# Nanobody contacts with an Erysipelothrix transcriptional repressor

The target is a transcriptional repressor from Erysipelothrix sp., or possibly one domain of it.

Target sequence: MSYRTKQRDTLLDAIISYDEVPFTADQLLLDLMNSKEKVSKATLYRNLDKFEQEGLLRKYFIQPQEGAMYQYIGNHQNCEEHYHSVCYHCGRLFHVKCSIVDDLQSHFMDDHNFKIDLHRTLLYGICDGCQTVGA

Starting nanobody, numbered sequentially and not by an antibody scheme: QVQLQESGGGLVQAGGSLRLSCAASGTIFRINAMGWYRQAPGKEREFVATINLLGMIIYADSVKGRFTISRDNAKNTVYLQMNSLKPEDTAVYYCAVLIVKKKIELYWGQGTQVTVSS

All structures and changes in binding described here are computational predictions that no measurement has confirmed.

## The CDR2 loop and its flanking contacts

The first mutant of the starting design, which serves as the parent, is L54P+I104F. In the binder's CDR2, L54 rests against target P22, I62, M69 and G91, while I104 in CDR3 covers target G129, C130 and V133. The pair is computed to be highly unfavorable, and no reliable binding pose emerges. Proline may distort CDR2, or the phenyl ring may fit poorly against the target's helix.

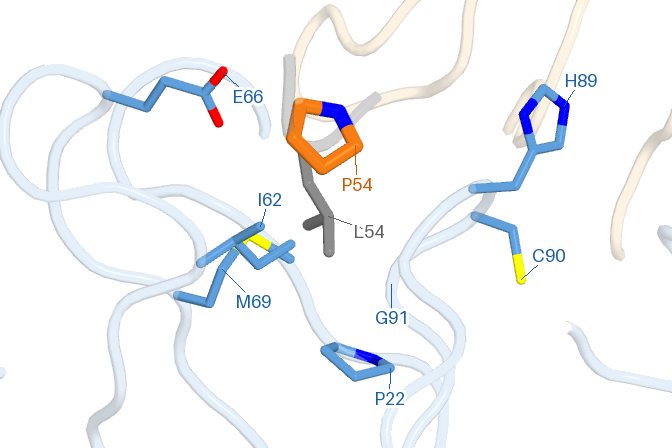
L54P near target P22, I62, M69 and G91, with the old side chain gray, the new one orange and target residues blue. Each close-up shows one of several predicted models, with close polar atoms joined by dashes; the text follows the consensus of the predictions, so the two can differ.

N32S+L54F+G55L alters the same leucine along with two hydrogen-bonding positions. Binder N32, in CDR1, contacts target C90 and bonds to its backbone, and the backbone of binder G55 bonds to target Q63. The combination is computed to be strongly unfavorable, with no dependable placement. Serine may fall short of C90, or the ring at 54 may crowd its site.

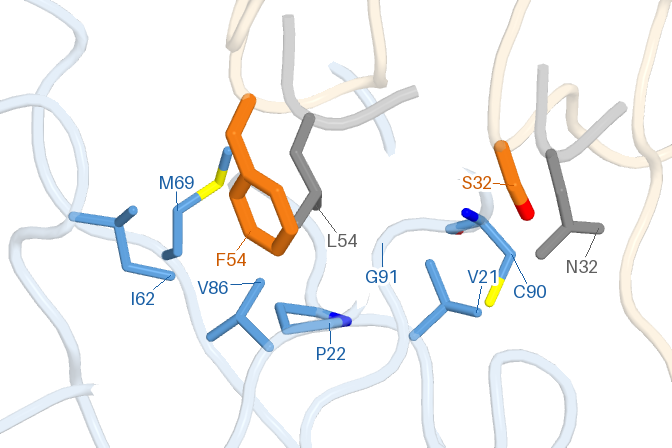
L54F and N32S with target P22, I62, M69 and C90.

In R30S+M56F, both replaced residues have extensive contacts. R30 in CDR1 forms a salt bridge with target D31, hydrogen-bonds to S17 and leans on Y18. M56 in CDR2 lies among target Q63, V86, Y88 and Y124. Together the substitutions are computed to be very unfavorable, leaving the pose uncertain. Serine lacks arginine's charge and reach, and a rigid ring may not follow methionine's flexible path.

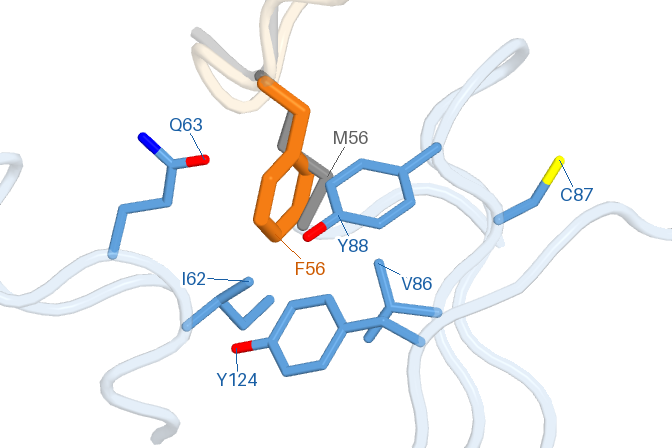
M56F laid onto the parent's pose, beside target Q63, V86, Y88 and Y124.

## Polar contacts and nonpolar packing across the loops

N52I+G55N+I104M changes CDR2 residue N52, which hydrogen-bonds to the backbone of target Y88, as well as the glycine at target Q63 and the isoleucine on the target helix. This mutant is computed to be markedly unfavorable and cannot be placed with confidence. Isoleucine has no side-chain group to make the bond to Y88, a plausible cause that is not tested alone.

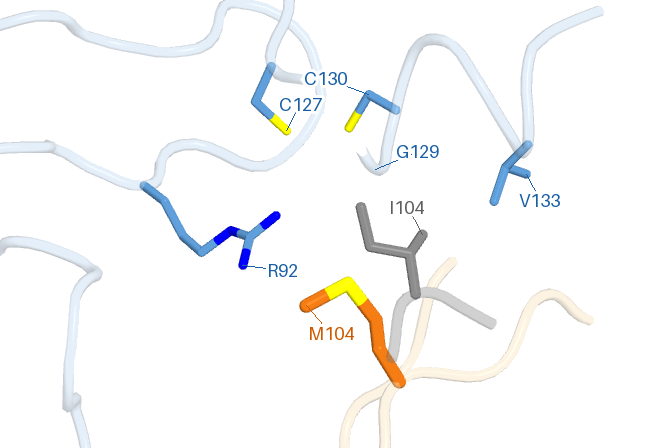
I104M superimposed on the parent's pose, near target G129, C130 and V133.

L54K+I104V puts a charged residue where leucine meets target I62 and M69, and shortens the side chain over target V133. The result is computed to be sharply unfavorable, without a credible complex. Lysine is the likelier cause, since burying a charge among nonpolar groups usually costs more than trimming one carbon.

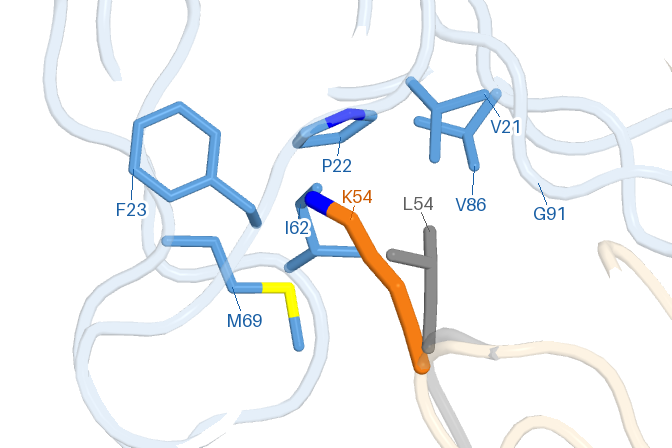
L54K modelled on the parent's pose, among target P22, I62, M69 and G91.

With R30I+N52K+G55N, the binder changes at the residues that bond to target S17 and D31, to Y88 and to Q63. Computed to be heavily unfavorable, the mutant has no trustworthy pose. Isoleucine cannot form the salt bridge, and lysine may be too long to replace asparagine against the target backbone.

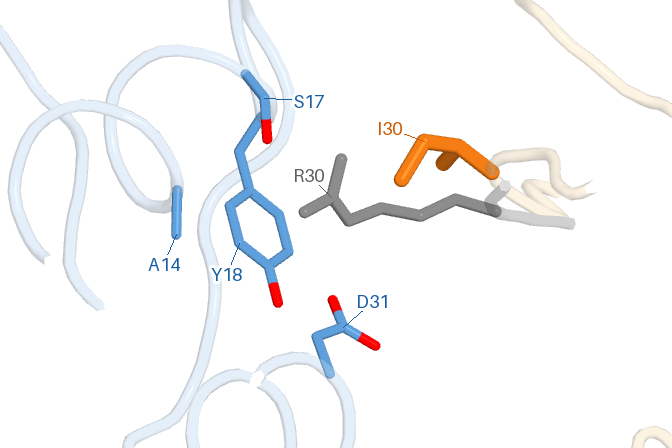
R30I overlaid on the parent's pose, facing target A14, S17, Y18 and D31.

N32D+L54T+I104V returns to the asparagine at target C90, the leucine near target M69 and the isoleucine beside target C130. The set is computed to be highly unfavorable, and its position on the target is unresolved. Aspartate keeps asparagine's shape but normally cannot donate a side-chain hydrogen bond, and threonine offers less nonpolar surface than leucine. Either loss could matter.

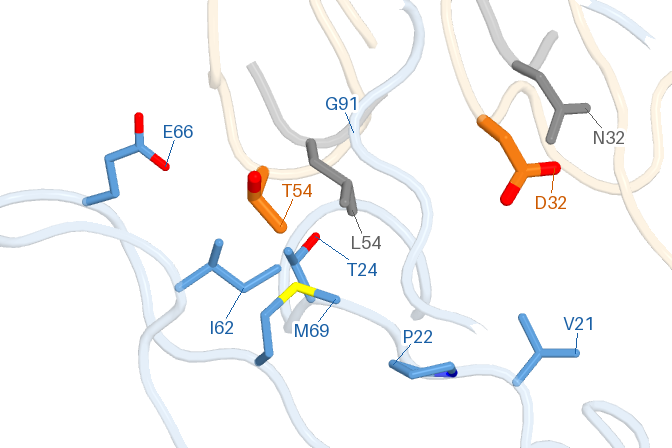
L54T and N32D near target V21, P22, I62 and M69.

L53F+L54I+I104P involves CDR2 residue L53, which touches target V21, together with the leucine against target P22 and I62 and the isoleucine over target G129 to V133. It is computed to be strongly unfavorable, again with no reliable pose. The ring at 53 may be too bulky, but there are no contacts from which to assign the cause.

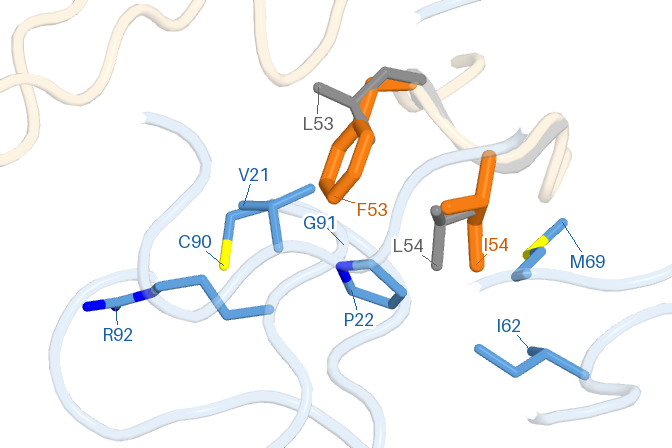
L54I and L53F laid onto the parent's pose, with target V21, P22, I62 and M69.

M56N+I104T replaces the methionine beside target Y88 and Y124 and the isoleucine against target V133. This exchange is computed to be very unfavorable and yields no convincing complex. Both new side chains are shorter and more polar, so lost hydrophobic packing is a reasonable explanation.

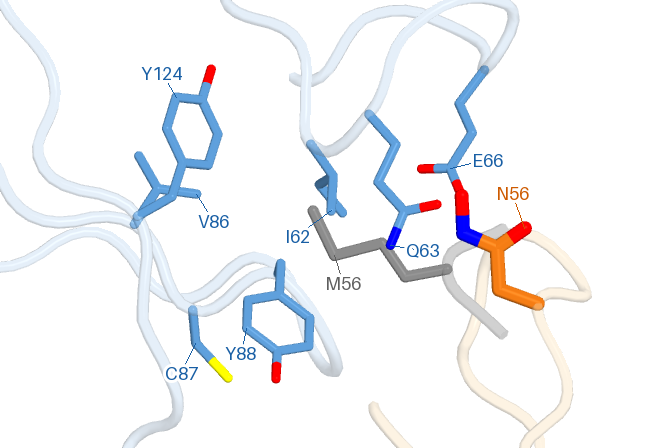
M56N with target Q63, V86, Y88 and Y124.

## CDR2 against the target's loops

L53I+G55F changes the two binder residues on either side of L54. Leucine 53 contacts target V21, and glycine 55 offers only its backbone bond to target Q63. The pair is computed to be favorable, and this mutant becomes the parent.

I53 keeps the V21 contact, and its backbone now hydrogen-bonds to target Q27. F55 retains the bond to Q63 and lays its ring against target E66. The gain probably comes from adding contacts while preserving existing ones, although neither substitution can be credited alone. Position 55 evidently does not require glycine.

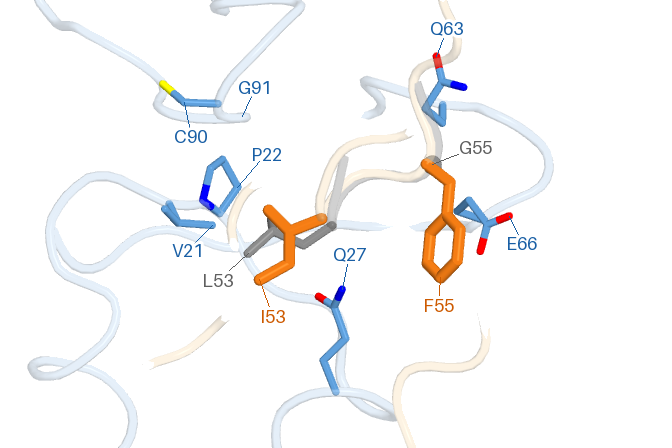
L53I and G55F with target V21, Q27, Q63 and E66.

R30K+N52Q+L106V makes conservative changes to the arginine paired with target D31, the asparagine bonded to target Y88, and CDR3 residue L106, which only grazes target V133. Against the new parent it is computed to be markedly unfavorable, with no secure pose. Lysine keeps the charge but lacks arginine's broad hydrogen-bonding group, and glutamine extends the amide by one carbon. These polar contacts may depend on exact geometry.

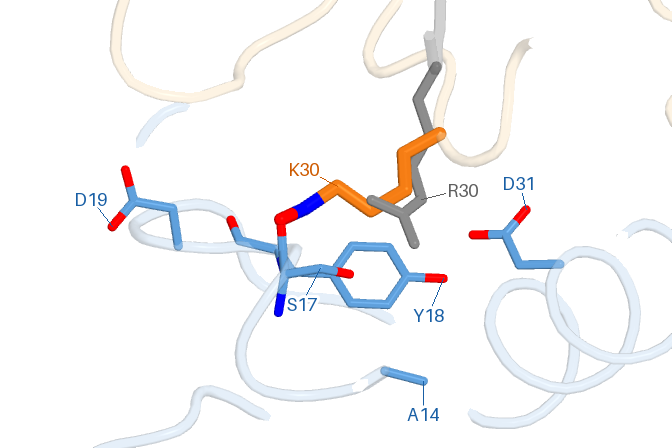
R30K beside target S17, Y18 and D31.

L54F+F55L+L106A alters the leucine among target P22, I62 and M69, the ring on target E66, and the light contact with target V133. The three together are computed to be sharply unfavorable, and the pose is indeterminate. F54 with L55 also occurs in the second mutant, which makes that pairing suspect without showing whether either residue alone is responsible.

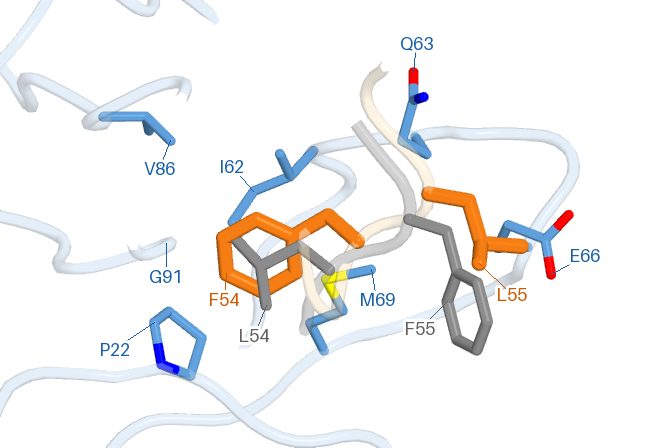
L54F and F55L near target I62, Q63, E66 and M69.

N32V+L54S changes the binder residues that meet the adjacent target residues C90 and G91. The mutant is computed to be heavily unfavorable and has no dependable placement. Valine cannot make asparagine's side-chain hydrogen bond, and serine would probably leave much of leucine's nonpolar site empty.

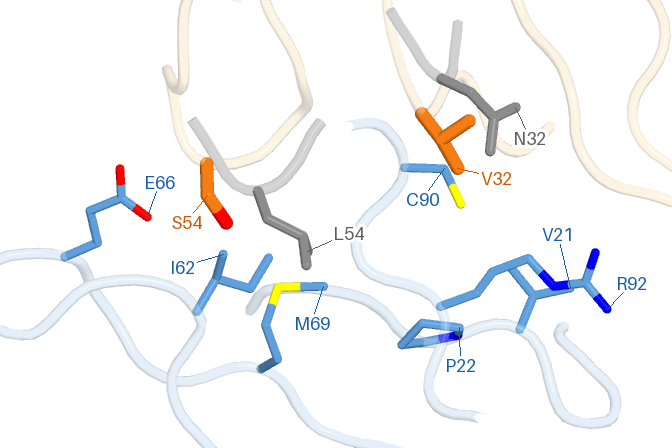
L54S and N32V with target P22, I62, M69 and C90.

L54I+M56L+L106E replaces the leucine at target I62 and M69, the methionine spanning target Q63, V86, Y88 and Y124, and the leucine that brushes target V133. The combination is computed to be roughly neutral, so the parent is retained.

I54 reproduces leucine's contacts, and L56 keeps methionine's except for V86. E106 hydrogen-bonds to the backbone of target G134. Elsewhere, binder Y37 bonds to the backbone of target A135, and binder L98 gains contact with V133 and A135. Aliphatic residues of similar size thus seem acceptable at 54 and 56, though gains near the target's C-terminus could mask a small cost.

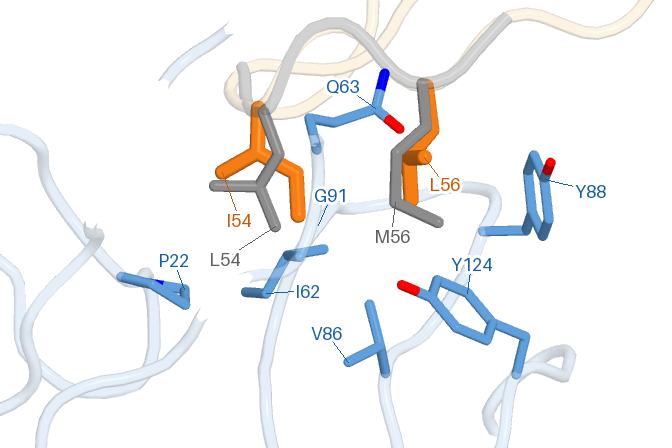
L54I and M56L with target P22, I62, V86, Y88 and Y124.

R30F+I53W+L54Y places aromatic rings at the arginine bridging to target D31, the isoleucine touching target V21 and Q27, and the leucine against target M69. It is computed to be highly unfavorable, with no credible pose. The salt bridge is necessarily lost, and two large neighboring rings may overfill the space available to CDR2.

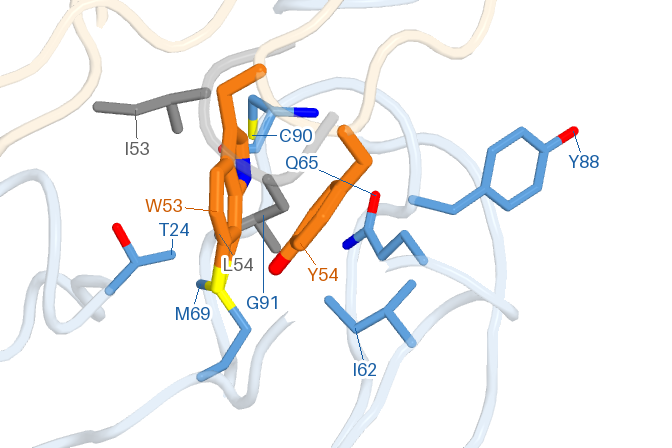
L54Y and I53W near target T24, I62, M69 and G91.

## Target H89 and the C-terminal helix

A33K+I104P+L106N combines a CDR1 substitution with two in CDR3. Binder A33 sits against target H89, I104 covers target G129, C130 and V133, and L106 lightly touches V133. This mutant is computed to be favorable and replaces the parent.

K33 still contacts H89 and now hydrogen-bonds to it. P104 stays on G129 and C130 but loses V133, which N106 only grazes. Framework residue N73 of the binder gains a hydrogen bond to target Q27. The new polar contacts may outweigh the lost packing, but no substitution is isolated. Since P104 is accommodated here and I54 in the neutral mutant, F53 becomes the main suspect in L53F+L54I+I104P, although the backgrounds differ.

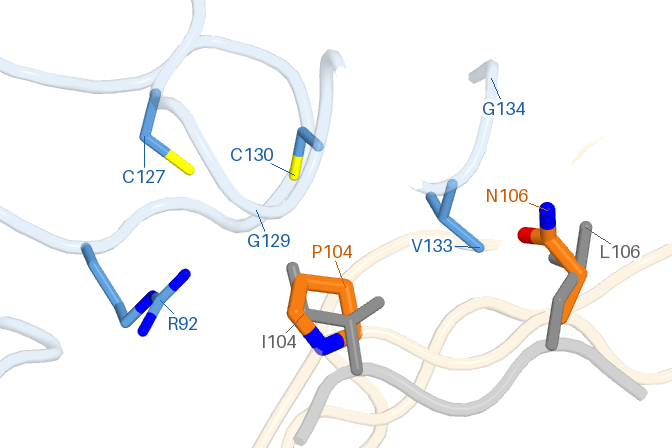
I104P and L106N with target G129, C130, V133 and G134.

## What the repressor surface favors

The best design overall carries A33K+L53I+G55F+I104P+L106N. It is computed to be far more favorable than the start, with moderate confidence in the modelled interface.

Final sequence: QVQLQESGGGLVQAGGSLRLSCAASGTIFRINKMGWYRQAPGKEREFVATINILFMIIYADSVKGRFTISRDNAKNTVYLQMNSLKPEDTAVYYCAVLIVKKKPENYWGQGTQVTVSS

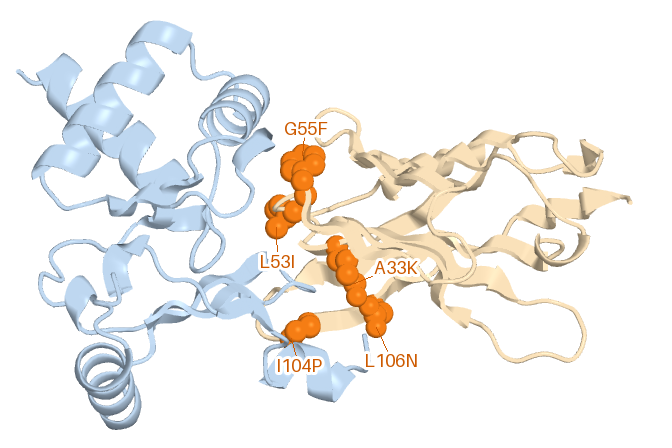
The final complex, with the target pale blue, the binder pale orange and side chains that differ from the start as orange spheres.

The predictions favor keeping the binder's polar anchors: R30 at target S17, Y18 and D31, N32 at the backbone of target C90, and N52 at the backbone of target Y88. Every mutant that replaces one is computed to be strongly unfavorable, though always with other substitutions present.

In CDR2, they favor medium-sized nonpolar side chains: isoleucine or leucine at 53 against target V21, leucine or isoleucine at 54 among target P22, I62, M69 and G91, and methionine or leucine at 56 beside target Y88 and Y124. Phenylalanine suits position 55, where it reaches target E66 and keeps the backbone bond to Q63.

Around this core, the favored design has lysine at 33 bonding to target H89 and proline at 104 on target G129 and C130. Binder A74, L98 and V100 supply unchanged side chains that pack against target L30, the H89–C90 loop and R92, respectively, while position 106 appears to accept polar residues. The predictions argue against aromatic rings at 53, 54 and 56, polar residues at 54 and 56, proline or charge at 54, and even conservative replacement of the polar anchors.